# Substitutions in a nanobody against toxin RelG

The target is the bacterial toxin RelG.

Target sequence: MACYKIQWKSSAAREVRKLPKDVIQRVIQRIEALVQNPFPSGARKMATVPGAFRLRVGDYRIIYRVYDKELVIEVIRVGHRRDIYDG

Starting nanobody and first baseline, numbered sequentially along the chain: QLQLVESGGGLVQPGGSLRLSCEASGFSVSTYFMGWYRQAPGKQRELVAFILGRHGTVYADSVKGRFTISRDNAKNTVYLQMNSLRPEDTAIYYCAKDNILPSGEVTDEEDYWGKGTPVTVSS

Here is the predicted structure of the unmutated complex.
């Protein structure tokens, strides 16, 4: 079975700490689930960034990239939908 | 009482390596987001590396590829392996505990910091 590692951009790590407490828990749970399935049914591919996907958590968005060769999931952004550019 | 005790700092030449250790008391290192900040003279404290959740890490862009964070739950210790050290890595390095659990739950406990271990990279 593939075993992905999760790497966060520094800015995304700062963004998640600023979220409401209940949102932090939901976001982390969705991100950790990507280790087992990096392409869940709710993920949408972004046209502007190769390998990048968007997940929805209520009014919030997780932007992440998948590097299949390295088995790495990179969390790029976490924020409110009004602050996240959707591609 | 919660304690974080850093060790492993010192004087090293550019291109050298150091391994920092952070031994925790009063809580399990597997329970919280854990990691390292550093503060150079005259500058603000900055994130170096953190373990976020069960499978996540974050690194400052300036240390990616050179530094590796890890933890040993049996020894209740978090490590920072620092390779290819540069003069700009000179700082006091602080071990830190976040109030966020690996599950993402945020506790009412305060963030906590060690006293720091100095690292000097100089030719």
């Amino acid at each position: 079975m593939a075993c992905y590692k999760i790497q966060w951009k520094s800015s995304a790590a700062r963004e998640v700490r600023k979220l409401p407490k209940d949102v932090i828990q939901r976001v982390i749970q969705r991100i950790e689930a990507l280790v087992q399935n990096p392409f869940p049914s709710g993920a949408r591919k972004m046209a502007t960034v190769p390998g990048a996907f968007r997940l929805r958590v209520g009014d919030y968005r997780i932007i992440y990239r998948v590097y299949d060769k390295e088995l790495v999931i990179e969390v790029i952004r976490v924020g409110h939908r009004r602050d996240i550019y959707d591609g | 009482q919660l304690q974080l005790v850093e060790s492993g700092g010192g004087l090293v030449q550019p291109g050298g390596s150091l391994r920092l250790s952070c031994e925790a008391s009063g809580f399990s290192v597997s329970t919280y987001f854990m990691g390292w900040y550093r503060q150079a003279p005259g500058k603000q404290r900055e994130l170096v590396a953190f373990i976020l959740g069960r499978h996540g890490t974050v690194y400052a862009d300036s240390v990616k590829g050179r530094f590796t964070i890890s933890r040993d739950n049996a020894k209740n210790t978090v490590y920072l392996q620092m390779n290819s050290l540069r003069p700009e890595d000179t700082a006091i390095y602080y071990c830190a505990k976040d109030n966020i659990l690996p599950s993402g739950e945020v506790t009412d406990e305060e963030d906590y910091w060690g006293k720091g271990t100095p690292v000097t990279v100089s030719s």

All structures and changes in binding described here are computed predictions, not measurements.

## L52K

The binder's L52, in CDR2, rests against RelG's W8. What happens with lysine there?

Prediction: Binding weakens sharply, and no reliable bound structure emerges. A charge is probably costly to bury beside tryptophan's ring.

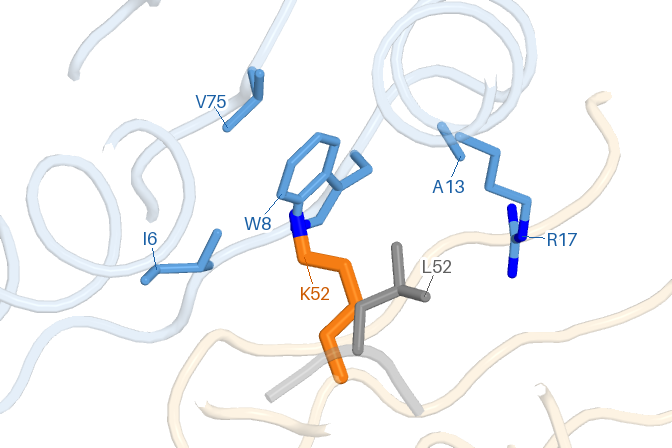
L52K overlaid on the baseline pose near RelG's W8, A13 and R17, with the old side chain gray, the new one orange and target residues blue. Only one of the repeated predictions is pictured each time, with dashes for its possible hydrogen bonds; the discussion ignores those that don't recur across predictions.

## L52N

How does asparagine, closer to leucine in size, fare against the target's W8?

Prediction: This variant also binds far more weakly, and its placement is uncertain. Similar size apparently cannot make up for losing a hydrophobic surface.

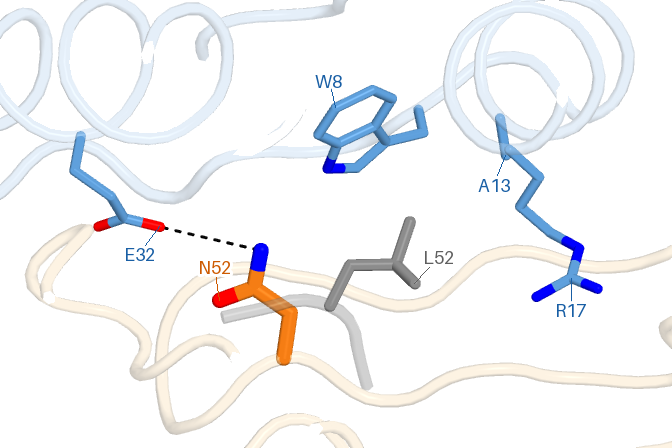
L52N beside RelG's W8, A13, R17 and E32.

## T57E and D108E

The binder's T57 forms backbone-to-backbone hydrogen bonds with RelG's I6 and W8, while its D108 makes a salt bridge to RelG's K21. What if both become glutamate?

Prediction: The pair greatly weakens binding, leaving no dependable pose. Threonine's branched side chain may help hold a strand-like backbone, but neither substitution is tested alone.

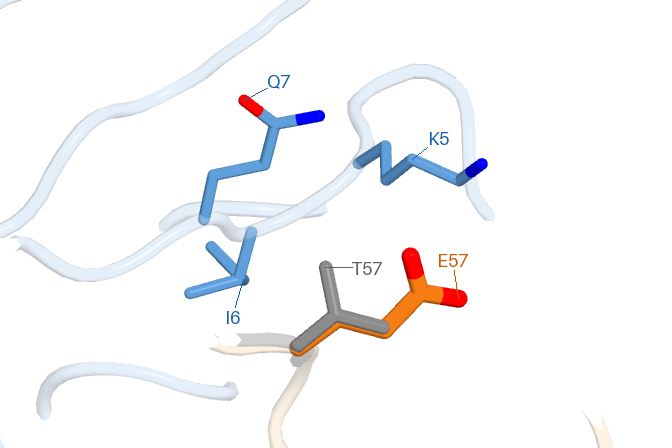
T57E alongside RelG's K5, I6 and Q7.

## L52Y and Y59M

The binder's L52 lies against RelG's W8, and its Y59 only grazes RelG's W8 and S10. What do tyrosine at 52 and methionine at 59 do?

Prediction: Binding weakens. Y52 still meets the target's W8 and hydrogen-bonds to W8 and E32, while M59 adds a backbone bond to W8. Despite further gains elsewhere, the binder loses F33's packing with RelG's I28, H55's packing with I6 and R54's bond to E32. Accommodating the larger ring may shift the interface.

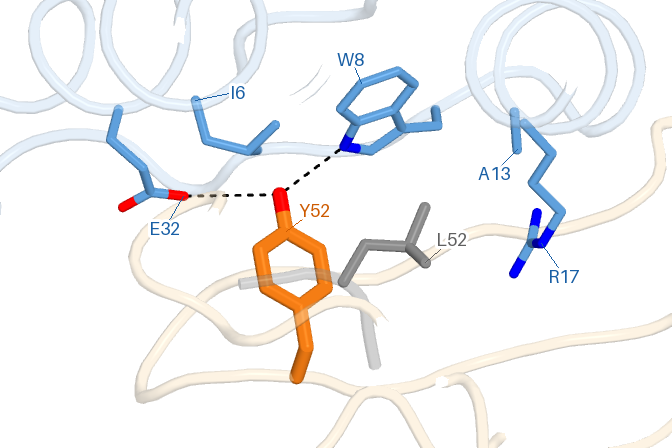
L52Y among RelG's I6, W8, A13, R17 and E32.

## Y59P and D98N

The binder's Y59 sits at the fringe of RelG's W8 and S10, and its D98 forms a salt bridge with RelG's R17. How do proline at 59 and asparagine at 98 compare?

Prediction: Binding falls steeply, with no trustworthy complex to inspect. Proline could distort the backbone, and asparagine removes the salt bridge's negative charge. Either might be responsible.

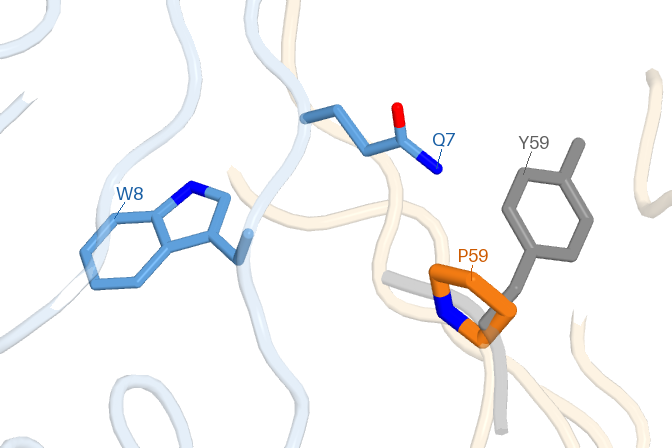
Y59P near RelG's Q7 and W8.

## R54S

The binder's R54 hydrogen-bonds to the target's E32 through its backbone. What follows from shortening it to serine?

Prediction: The substitution strongly weakens binding, and the pose is unresolved. Serine has the same backbone, so that bond alone does not explain the result. A longer side chain may support the loop.

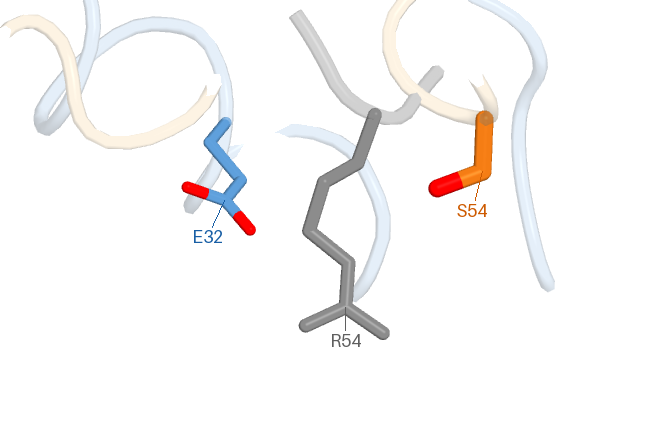
R54S next to RelG's E32.

## G56S and E105I

The binder's G56 lightly brushes RelG's I6, W8 and E32, and its E105 hardly reaches RelG's Q25. What comes of serine at 56 and isoleucine at 105?

Prediction: Together they weaken binding. S56 contacts the target's I6 and hydrogen-bonds to W8 and E32, while I105 stays peripheral. The binder loses R54's bond to E32 and H55's packing with I6, suggesting that serine displaces its neighbors.

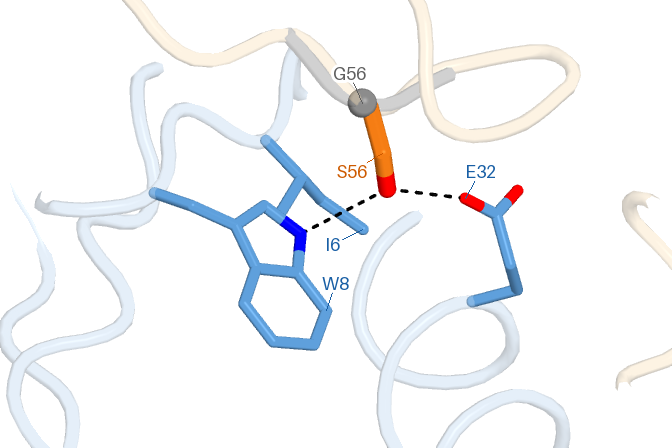
G56S with RelG's I6, W8 and E32.

## H55A and G104Q

The binder's H55 pairs backbones with RelG's I6, nestles against I6 and V35, and bonds to E32 through both backbone and side chain. Its G104 shares a backbone bond with RelG's Q25. What if they become alanine and glutamine, respectively?

Prediction: Binding is much weaker, and the nanobody cannot be placed with confidence. Losing histidine's ring is a plausible cause, though G104Q may contribute.

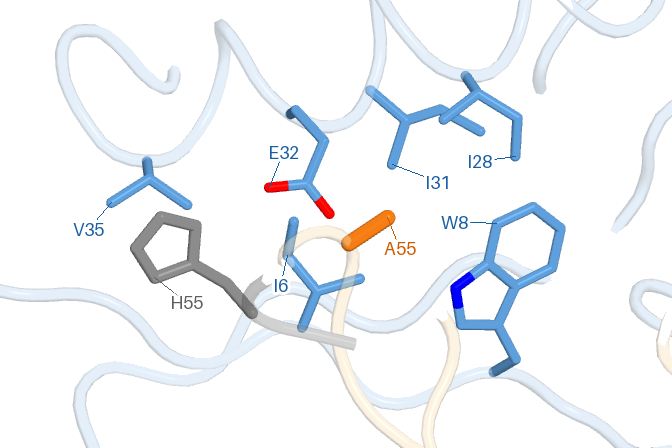
H55A overlaid on the baseline pose near RelG's I6, E32 and V35.

## H55R

How does arginine do in place of the binder's H55, among the target's I6, E32 and V35?

Prediction: Arginine weakens binding. It touches RelG's V35 and bonds to the backbone of Y4, but gives up the contacts with I6 and E32. Histidine's compact shape seems to matter more than offering E32 a positive charge.

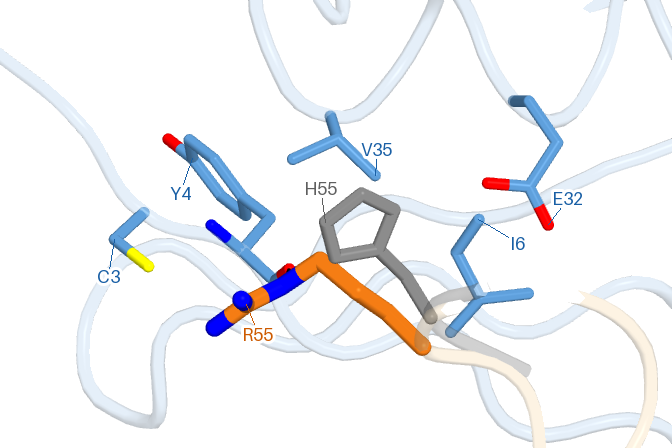
H55R near RelG's Y4, I6, E32 and V35.

## L52I

The binder's L52 leans on the target's W8. What changes with its isomer, isoleucine?

Prediction: The substitution strengthens binding, and L52I joins the baseline. I52 leans on the same tryptophan, so the contacts do not explain the gain. Branching nearer the backbone may improve the fit.

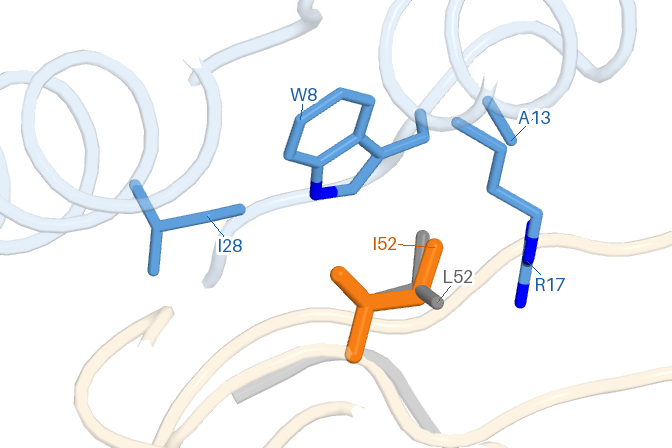
L52I beside RelG's W8, A13, R17 and I28.

## G56H

The binder's G56 makes only glancing contact with RelG's I6, W8 and E32. What does histidine do here?

Prediction: Binding drops markedly, with no credible pose. Taken with the serine variant, this suggests that the position has little room or needs glycine's backbone freedom.

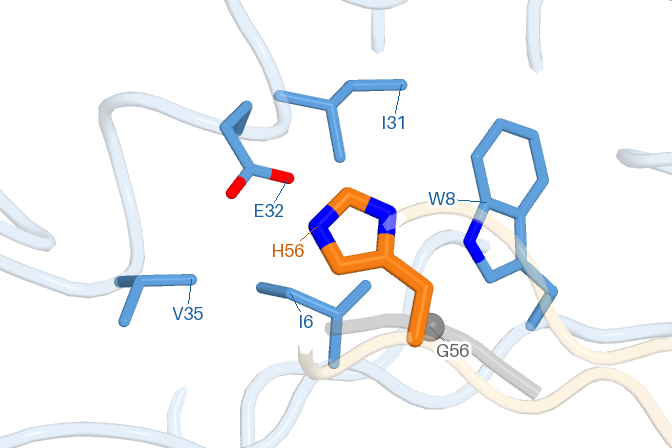
G56H among RelG's I6, W8, I31, E32 and V35.

## I52V and G53T

The binder's I52 sits against RelG's W8, and its G53 skims RelG's E32. What is the effect of valine at 52 with threonine at 53?

Prediction: The variant binds far more weakly. V52 keeps the contact with W8, and T53 both touches and hydrogen-bonds to E32, but the binder's R54 loses its bond to that glutamate. Threonine may reshape the turn, or valine may be too small.

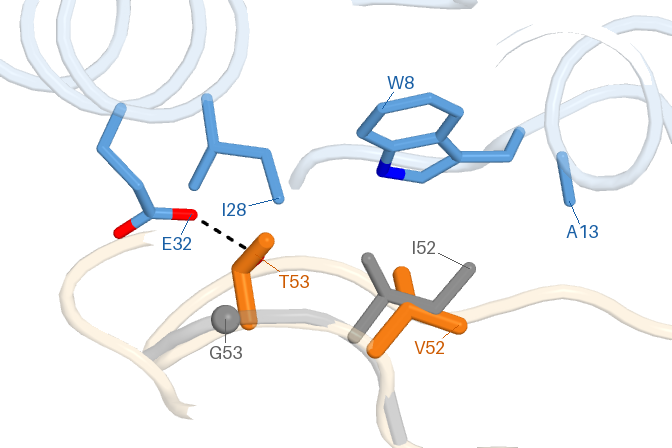
I52V and G53T with RelG's W8, A13, I28 and E32.

## I52Y and R54N

The binder's I52 meets RelG's W8, and the backbone of its R54 bonds to RelG's E32. How do tyrosine at 52 and asparagine at 54 fare?

Prediction: They weaken binding severely. Both contacts survive, and Y52 also reaches the target's A13, so the contacts offer no explanation. Tyrosine may be too bulky, although both variants containing it carry a second substitution.

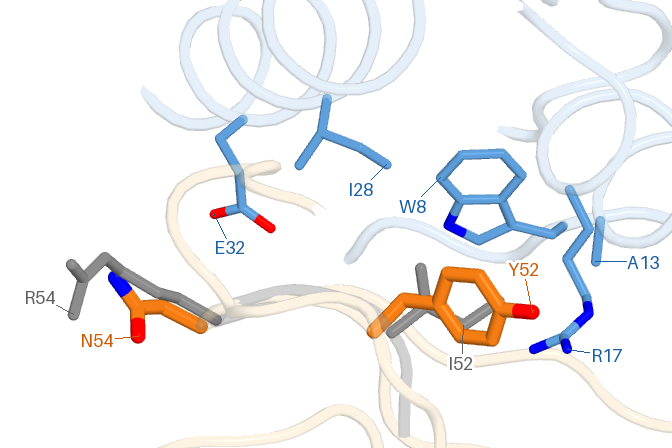
I52Y and R54N near RelG's W8, A13 and E32.

## R54Y and S103N

The binder's R54 holds RelG's E32 by a backbone bond, while its S103 scarcely meets RelG's Q25, I28 and Q29. What about tyrosine at 54 and asparagine at 103?

Prediction: Binding strengthens, and both substitutions enter the baseline. Y54 keeps the backbone bond and also lies against E32, while N103 remains marginal. The added packing is the likelier cause, though no variant isolates it.

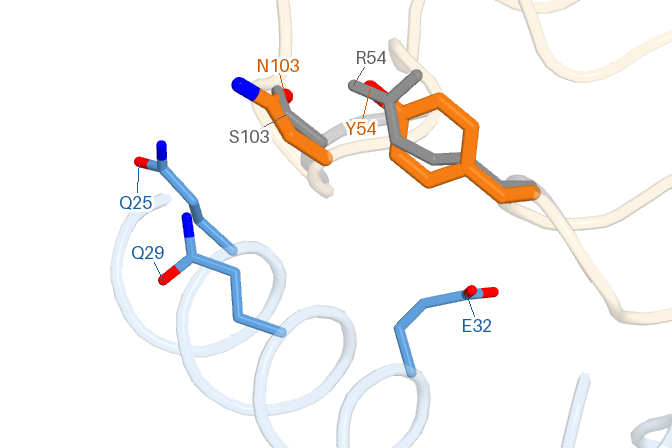
R54Y and S103N with RelG's Q25, Q29 and E32.

## D98M and E105Y

In CDR3, the binder's D98 pairs its charge with RelG's R17, and its E105 just grazes RelG's Q25. What happens with methionine at 98 and tyrosine at 105?

Prediction: The pair strengthens binding and is carried forward. M98 rests against R17, Y105 against Q25, and the binder's D111 takes over the salt bridge to R17. The design probably benefits from adding packing while still balancing that charge, but the two contributions cannot be separated.

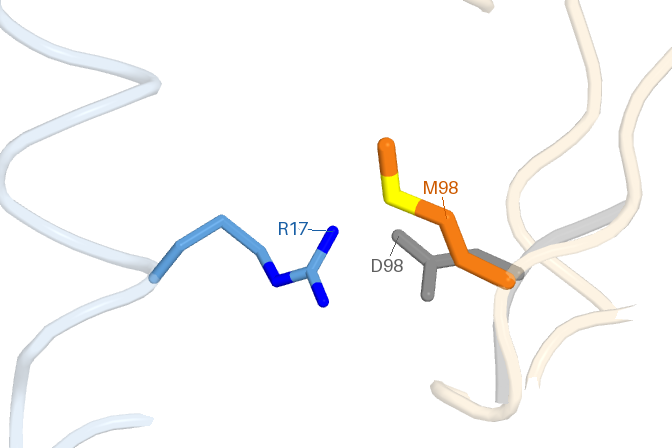
D98M beside RelG's R17.

## H55R and N103D

The binder's H55 engages RelG's I6, E32 and V35, while its N103 lies at the edge of RelG's Q25, I28 and Q29. How do arginine at 55 and aspartate at 103 affect this baseline?

Prediction: Binding weakens, so the baseline stands. R55 retains only the contact with V35, and D103 stays peripheral. The earlier result for H55R alone points to the loss of histidine as the likely reason.

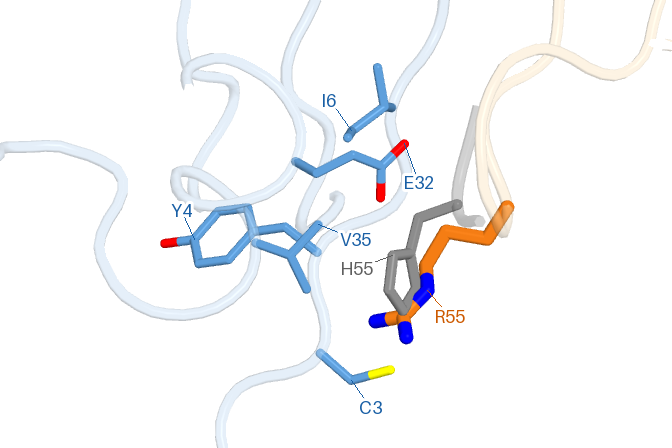
H55R with RelG's Y4, I6, E32 and V35.

## L52I, R54Y, D98M, S103N and E105Y together

The best design overall carries these five substitutions. It has a confidently modelled interface and is predicted to bind far more strongly than the starting nanobody.

Its sequence: QLQLVESGGGLVQPGGSLRLSCEASGFSVSTYFMGWYRQAPGKQRELVAFIIGYHGTVYADSVKGRFTISRDNAKNTVYLQMNSLRPEDTAIYYCAKMNILPNGYVTDEEDYWGKGTPVTVSS

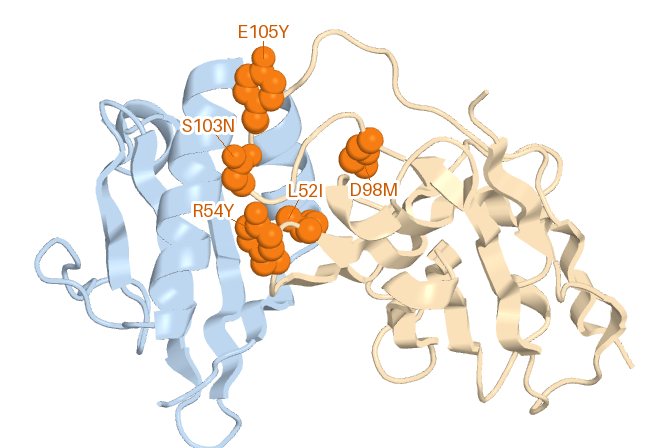
The whole complex, with RelG pale blue, the nanobody pale orange and the substituted side chains as orange spheres.

## What RelG wants from a binder

The predictions favor a CDR2 that pairs its backbone with RelG's strand at I6 and W8, using the binder's H55 and T57. Medium-sized hydrophobic side chains, the binder's I52 and V58, cover W8. Histidine at binder position 55 both packs and bonds to RelG's E32, and tyrosine appears to suit position 54.

Along the target's helices, the favored design combines packing with salt bridges. The binder's F33 meets RelG's I28, M98 meets R17, Y105 meets Q25, and V106 meets K21 and I24. Its acidic D108 and D111 balance the target's K21 and R17.

In the binder, the predictions argue against charged or polar residues at 52, serine at 54, and replacing H55 or G56. Paired variants also suggest caution with tyrosine at 52, threonine at 53, glutamate at 57 and proline at 59. Extra hydrogen bonds are a poor guide here, since several variants gain them, lose existing contacts and are predicted to bind more weakly.